Q: A methionine on the target lies between the two helices of this 94-residue minibinder. The target is a KANL3/Tex30 alpha/beta hydrolase-like domain-containing protein from Planococcaceae.

Target sequence: MKSINNKVIGYKGIEVPYTVMLTEDYTKKLAIFLPGAGYTTKSPLFHFAEEIFLNANYNVLRVNYQYTDKAYDDFTMTELNKAIVHDVRQVISEALKGRNYQDFYLVGKSLGTIAMGSEMLRPEFSDAKAVWVTPLLNQEQVLNTMVNSKNEALCYIGDKDRYYSAGAFELLKENPNLKSTLLPEINHRLDCQNDPLKSIDALKQIIAGIKEF

Starting binder: MKVAYMYAIYHKKTNILEVIFFDENGNILKSSLLNPYKPPKELKEGAEKLLKEVKKEAKEILKNEKLSEKEKKKVRNSYREVIKEIRDVAMGFP

Predicted complex (target, then binder):
Amino acid sequence: MKSINNKVIGYKGIEVPYTVMLTEDYTKKLAIFLPGAGYTTKSPLFHFAEEIFLNANYNVLRVNYQYTDKAYDDFTMTELNKAIVHDVRQVISEALKGRNYQDFYLVGKSLGTIAMGSEMLRPEFSDAKAVWVTPLLNQEQVLNTMVNSKNEALCYIGDKDRYYSAGAFELLKENPNLKSTLLPEINHRLDCQNDPLKSIDALKQIIAGIKEF
Amino acid sequence: MKVAYMYAIYHKKTNILEVIFFDENGNILKSSLLNPYKPPKELKEGAEKLLKEVKKEAKEILKNEKLSEKEKKKVRNSYREVIKEIRDVAMGFP
Repeated sequence: MKSINNKVIGYKGIEVPYTVMLTEDYTKKLAIFLPGAGYTTKSPLFHFAEEIFLNANYNVLRVNYQYTDKAYDDFTMTELNKAIVHDVRQVISEALKGRNYQDFYLVGKSLGTIAMGSEMLRPEFSDAKAVWVTPLLNQEQVLNTMVNSKNEALCYIGDKDRYYSAGAFELLKENPNLKSTLLPEINHRLDCQNDPLKSIDALKQIIAGIKEF
Repeated sequence: MKVAYMYAIYHKKTNILEVIFFDENGNILKSSLLNPYKPPKELKEGAEKLLKEVKKEAKEILKNEKLSEKEKKKVRNSYREVIKEIRDVAMGFP
């Protein structure tokens, strides 16, 4: 298993690291991982999803923005939103240079769904498959993209997630290309409080869904 | 009385974040609430306002030259924890 570690100059000059995990053979397939802030590309969801994609002959792009870092302490909410969108665009643009990728998955979690909401509107991702995990449904851009997208997509969110609302979830269910799953007793961290076996079961359900997708 | 430190309390039953400002004797001087169930625009504006207030108070505390470096470090760490909690509510950290 080979990997390439690199970085781009991001919003306001702050570097954004990324990693490309390479399959053994040449491939035109790329899975793009857009993590949360503290729920990183090394956290359990992405750890297991990466193995699925590598075994399916996808290279994996880990976008490793570090918005909990001290460099971002003085950013406004507006600046953080701009940074996320800008930085993901820059990382993807750099990772695609010199490559002829033709098939894409985007897997976004929490904070990463902000950038995913912008990226999914781009022509180069018009045929991409999308996996939205604990999406920030209170953000109009995220919700509108998920509701209106023609891309084949999965959504997983818990009924104890503070960004879940029954109203928003009902709107998601109206999109015929989006299979939305509500996870009972699961919060924004993908955990069932005080029940680690239910937390594992929920994660298994998401990973099984990605594998079948 | 002047703000000497601050804490964020996340109320799990309501999902409301409370940021509390204390004087040096532990008296509460003011508190602010951030409610994630407010409309998205209102939530964003409330979070922006609260981040500004927390930053302003932290800067004022750190202007006190009588603080030791250990005390200043505690203030900086408190500030970082409070902004993290505000962002957790408004942007879905972690």

How do they meet?

A: That methionine is the target's Met77. The binder's first helix runs past it, the second also reaches the target's Asp73 and Leu80, and the tail loop extends toward the target's Ser110. Every structure and effect on binding here is a model's presumably reasonable guess, not a measurement. Each round mutates the reference, the best binder so far.

Q: What does V89Q do, in the second helix?

A: Computed binding stays about level, so the starting design remains the reference. Valine and glutamine both hydrogen-bond to the target's Tyr163 through their backbone, which may explain the tolerance. Elsewhere, binder Asp88 gains a salt bridge to target Arg162, while binder Pro94 leaves target Gly38.

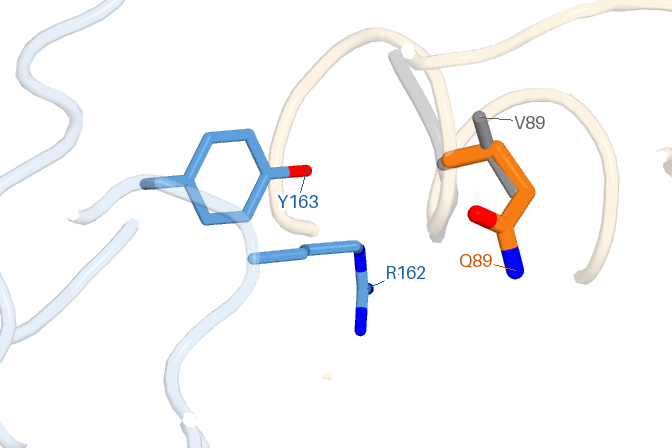
V89Q near target Arg162 and Tyr163, with the old side chain gray, the new one orange and target residues blue. In every panel, a dashed line is a polar contact in that particular model; the discussion ignores those that don't recur across predictions.

Q: And G92T, in the tail?

A: Computed binding goes down sharply. Gly92's backbone hydrogen-bonds to the target's Ser110 and Tyr163, whereas the threonine variant cannot be placed reliably. Glycine takes little room and allows unusual backbone angles, and either could matter here.

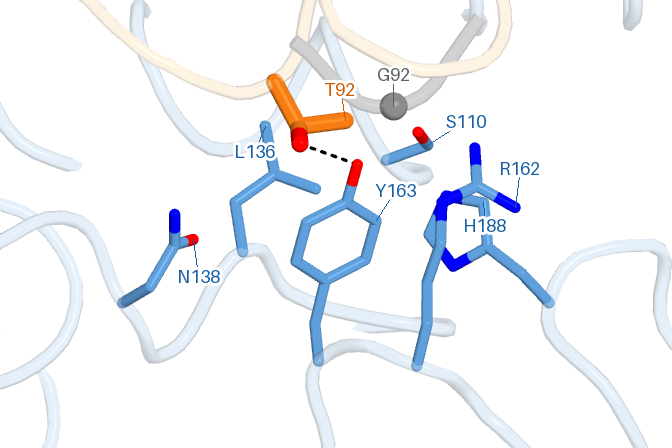
G92T with target Ser110, Tyr163 and His188.

Q: How does R80Q fare, in the second helix?

A: It is a poorer predicted binder. Arg80 forms a salt bridge with the target's Asp73, hydrogen-bonds to its Thr68 backbone and rests against its Lys70. The variant's position is uncertain, but a shorter, neutral glutamine cannot supply that charge pairing.

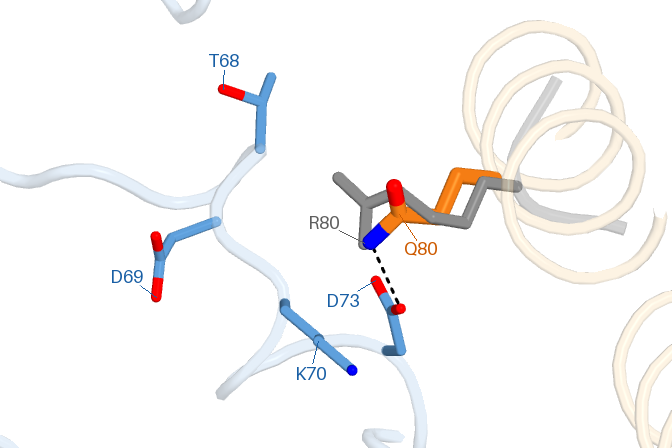
R80Q beside target Thr68, Lys70 and Asp73.

Q: What about L51M, in the first helix?

A: It is expected to reduce affinity greatly. Leu51 lies against the target's Met77, and no dependable arrangement emerges after the mutation. Both side chains are hydrophobic, so the contacts do not explain a loss this large.

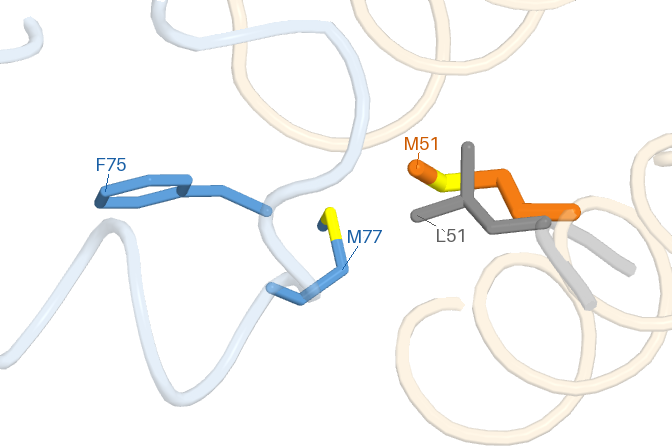
L51M with target Phe75 and Met77.

Q: What happens with E48P, a turn away?

A: The variant is predicted to bind far more weakly, with no clear placement. Glu48 touches the target's Thr76 and Met77, and hydrogen-bonds to the Met77 and Thr78 backbone and the Thr78 side chain. Proline lacks the carboxylate for those bonds and probably distorts the helix too.

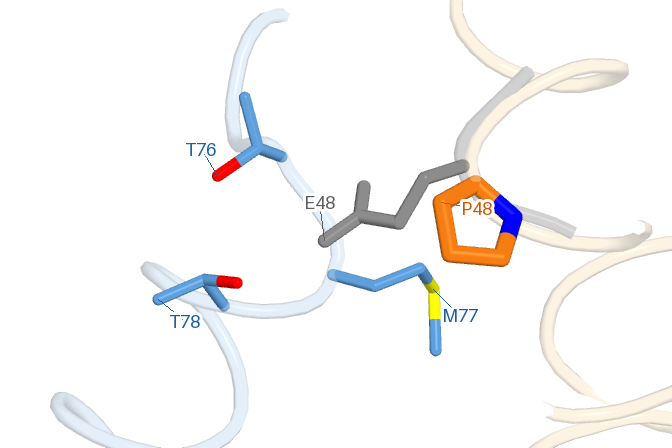
E48P facing target Thr76, Met77 and Thr78.

Q: And L51Y+R80Y, a tyrosine in each helix?

A: Computed binding goes down steeply, and the new contacts are uncertain. Leucine's fit against target Met77 is presumably disturbed, and tyrosine cannot replace arginine's salt bridge to target Asp73. This round does not separate the two effects.

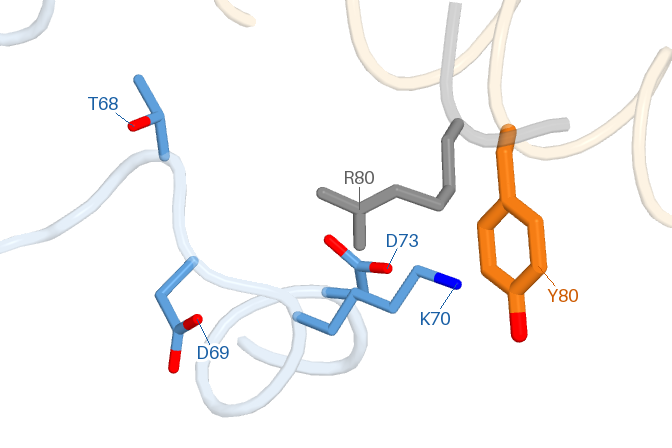
R80Y near target Thr68, Lys70 and Asp73.

Q: What does M91N do, at the end of the second helix?

A: It makes a much poorer predicted binder. Met91 nestles among the target's Met77, Leu80 and Leu111. The variant has no trustworthy placement, but short, polar asparagine seems ill suited to such a hydrophobic patch.

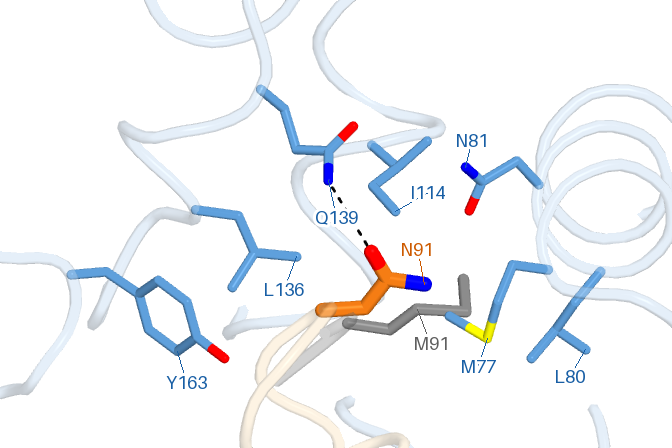
M91N among target Met77, Leu80, Asn81 and Ile114.

Q: How about A90L+F93H, in the second helix and tail?

A: The pair is expected to reduce affinity. Ala90 touches target Met77, while Phe93 lies against target Ala37, Tyr67, Thr68 and Leu111. Where the replacements sit is unresolved. Leucine may crowd its neighbor, histidine may be too polar, or both.

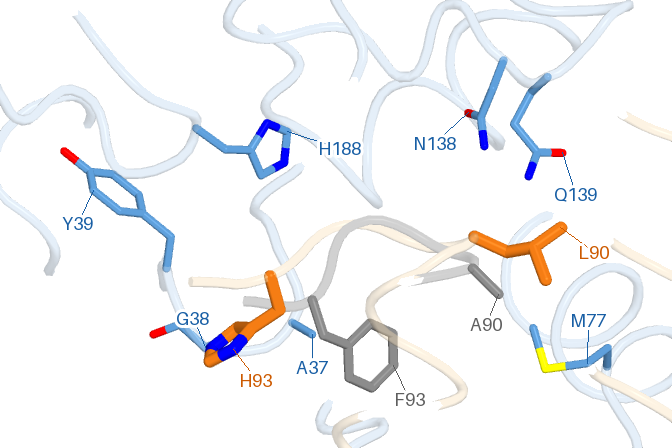
A90L+F93H with target Ala37, Gly38, Tyr39 and Met77.

Q: What comes of G92Q?

A: It is predicted to bind much more weakly. The complex is too uncertain to show whether the backbone bonds to target Ser110 and Tyr163 survive. Together with threonine, glutamine suggests that this spot has little tolerance for a side chain.

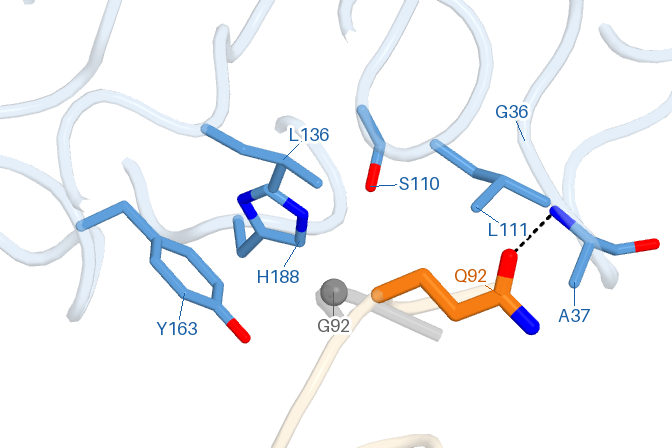
G92Q near target Ser110, Leu111 and Tyr163.

Q: And A47V+E48Y, neighbors in the first helix?

A: Computed binding goes down a long way, leaving no reliable geometry. Ala47 only grazes target Met77, whereas Glu48 hydrogen-bonds to target Met77 and Thr78. Losing the carboxylate is a plausible cause, though valine's bulk and lower helix propensity may contribute.

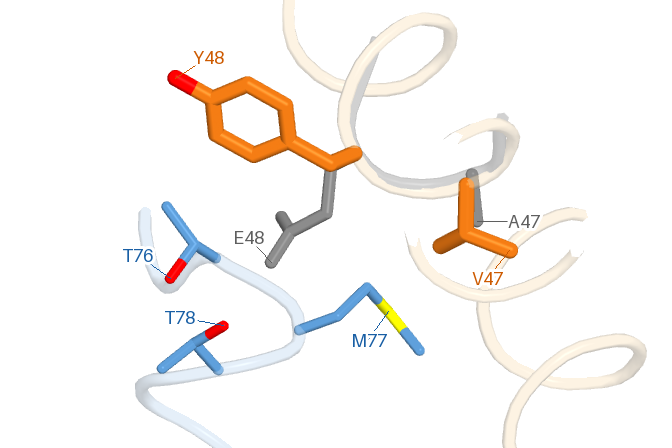
A47V+E48Y laid onto the reference's pose, with target Thr76, Met77 and Thr78.

Q: What does F93E do?

A: It gives a poorer predicted binder, whose contacts cannot be read with confidence. A charge replaces the ring that meets target Ala37, Tyr67 and Leu111, and burying it in those largely nonpolar surroundings is probably costly.

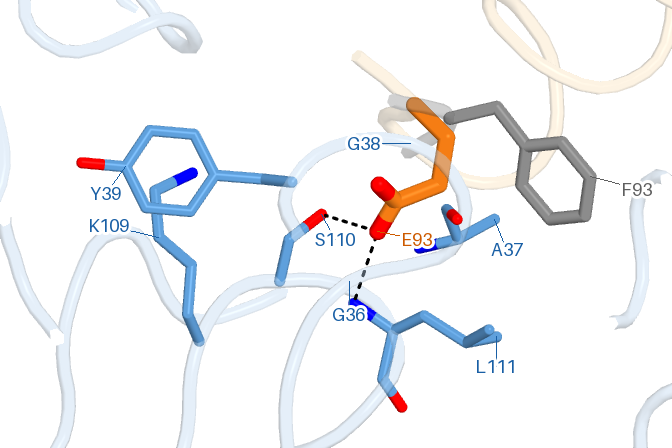
F93E beside target Ala37, Gly38, Ser110 and Leu111.

Q: Does L51I change anything?

A: It is expected to reduce affinity, though less than L51M. Isoleucine moves the branch closer to the backbone, perhaps altering the fit against target Met77 or within the binder. Without a settled structure, that remains an inference.

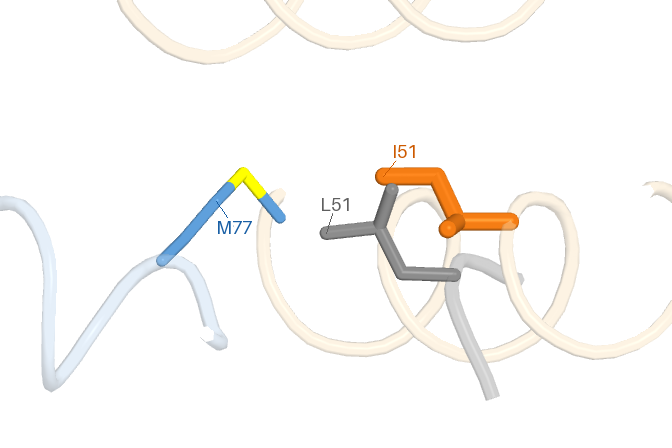
L51I next to target Met77.

Q: And R80I?

A: Computed binding goes down heavily, and the binder's placement is doubtful. Isoleucine's side chain can neither pair with target Asp73 nor hydrogen-bond to the target's Thr68 backbone. Glutamine, tyrosine and isoleucine all lack arginine's positive charge, a likely common thread.

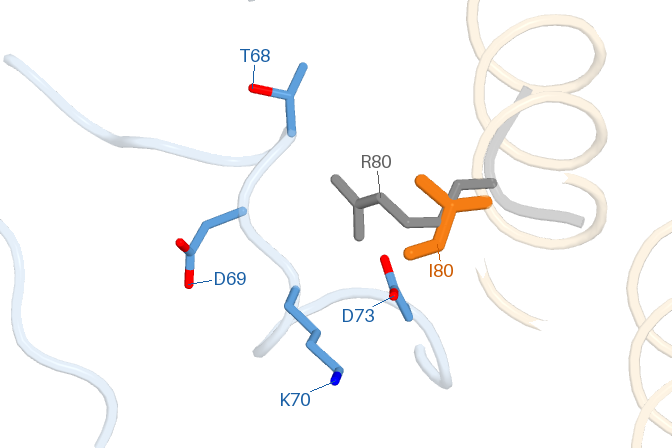
R80I with target Thr68, Lys70 and Asp73.

Q: What about K44F, in the first helix?

A: It is predicted to bind more tightly, and replaces the starting design as the reference. Lys44 touches and hydrogen-bonds to target Thr78. Phenylalanine gives up the bond but covers both Thr78 and Met77, suggesting that nonpolar coverage is worth more here. Binder Phe93 also reaches target Leu80, and binder Asp88 pairs with target Arg162, while binder Pro94 leaves target Gly38.

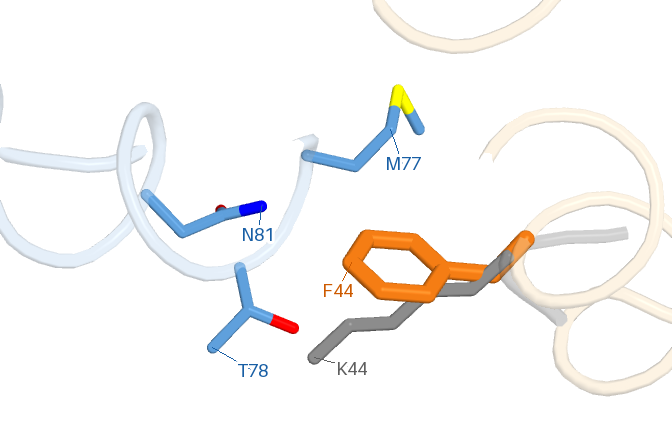
K44F near target Met77, Thr78 and Asn81.

Q: How does K12L+M91S fare, in a loop and the second helix?

A: It is a far poorer predicted binder than the reference. Position 12 only brushes target Gln193 either way. Met91 rests on target Met77 and Leu80, but serine scarcely reaches the target, and binder Ala47 also loses its Met77 contact. An underfilled hydrophobic patch would agree with M91N, although the mutations are not separated here.

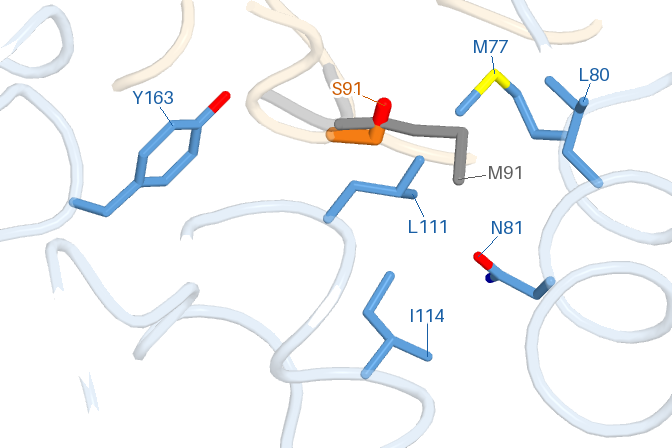
M91S among target Met77, Leu80, Leu111 and Tyr163.

Q: And P40S+M91L, one in each helix?

A: Computed binding goes down. Pro40 sits against target Asn138, which serine merely skims, while Leu91 keeps methionine's contacts with target Met77 and Leu80. Binder Phe44 loses target Thr78, and binder Tyr37 gains target Arg162. Either mutation could be responsible, and neither is kept.

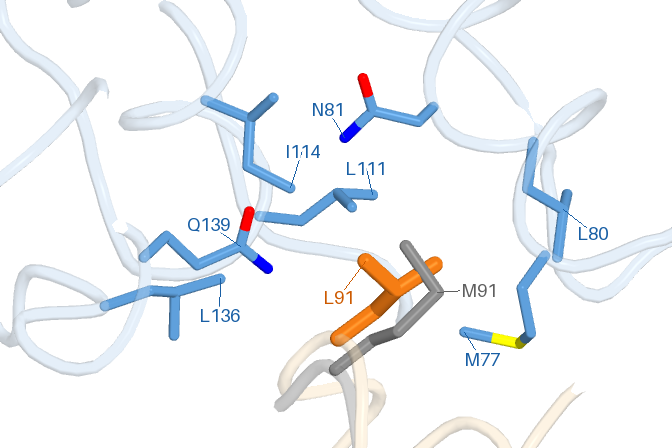
M91L with target Met77, Leu80 and Leu111.

Q: What does P94D do, at the tip of the tail?

A: It is expected to enhance affinity, and joins K44F in the reference. Pro94 lies against target His188 and Arg189. Aspartate keeps the Arg189 contact and forms a salt bridge with target Arg162, so an acid seems to suit this basic corner. Binder Asn15, Pro36 and Tyr37 also close around Arg162, although binder Asp88 loses its bridge there and binder Phe44 loses target Thr78.

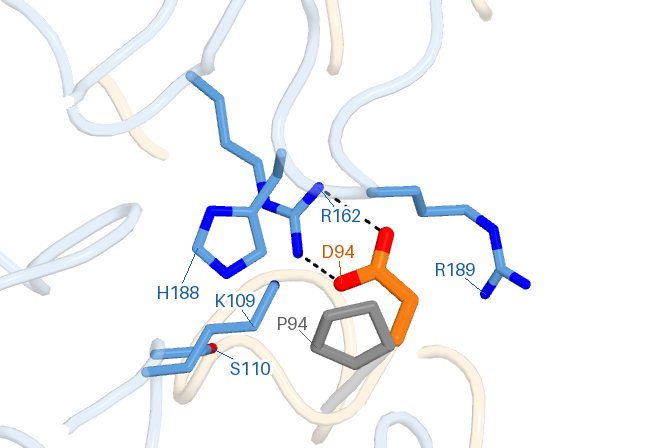
P94D beside target Arg162, His188 and Arg189.

Q: What about E48D+R87K, which preserves a charge in each helix?

A: Computed binding goes up, and both mutations are carried forward. Asp48 keeps glutamate's contacts with target Thr76 and Met77 but drops the bonds to Thr78. Lys87 still touches target Leu80 and bonds to the Tyr72 backbone, without arginine's bonds to the target's Asp73 and Phe75 backbone.

Elsewhere, target Arg162 gains a hydrogen bond from binder Tyr10 and a salt bridge from binder Asp88, and binder Lys12 meets target Gln193. Binder Pro40, Phe44 and Leu51 lose target Asn138, Gln139 and Met77, respectively. The local contacts do not explain the gain; perhaps shorter side chains let the binder settle differently.

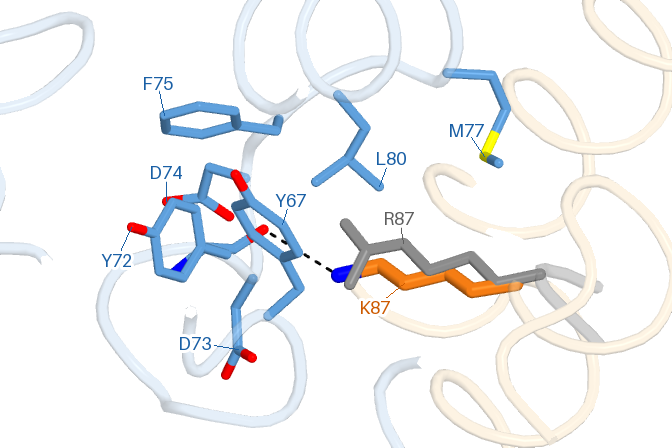
R87K near target Tyr72, Asp73, Phe75 and Leu80.

Q: Which design is best overall?

A: The one carrying K44F+E48D+R87K+P94D. It is a far better predicted binder than the start, and its interface is modelled with confidence.

Final binder: MKVAYMYAIYHKKTNILEVIFFDENGNILKSSLLNPYKPPKELFEGADKLLKEVKKEAKEILKNEKLSEKEKKKVRNSYREVIKEIKDVAMGFD

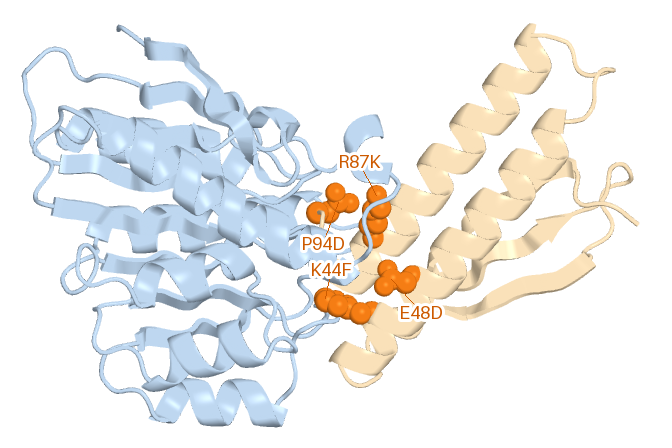
The whole final complex, with the target pale blue, the binder pale orange and side chains that differ from the start as orange spheres.

Q: So what does this target want from a binder?

A: The predictions favor a hydrophobic center. Binder Phe44 and Met91 cover the target's Met77, Met91 extends to its Leu80, Leu111 and Ile114, and binder Phe93 sets a ring against its Ala37 and Tyr67. Between those last two binder residues, Gly92 offers its backbone to target Leu111 and Tyr163.

Around that center, they favor complementary charges: binder Arg80 and Lys55 opposite target Asp73 and Asp74, and binder Asp88 and Asp94 opposite target Arg162 and Arg189 in the final model. They also favor an acid at binder position 48, by the target's Met77 backbone, though aspartate's advantage there is seen only alongside Lys87.

In the binder, they argue against enlarging Gly92, making positions 91 or 93 polar, and removing the charge at 48 or 80. Leu51 is also best left alone: even similar side chains lower computed binding in the starting design, although its Met77 contact is absent from the final one.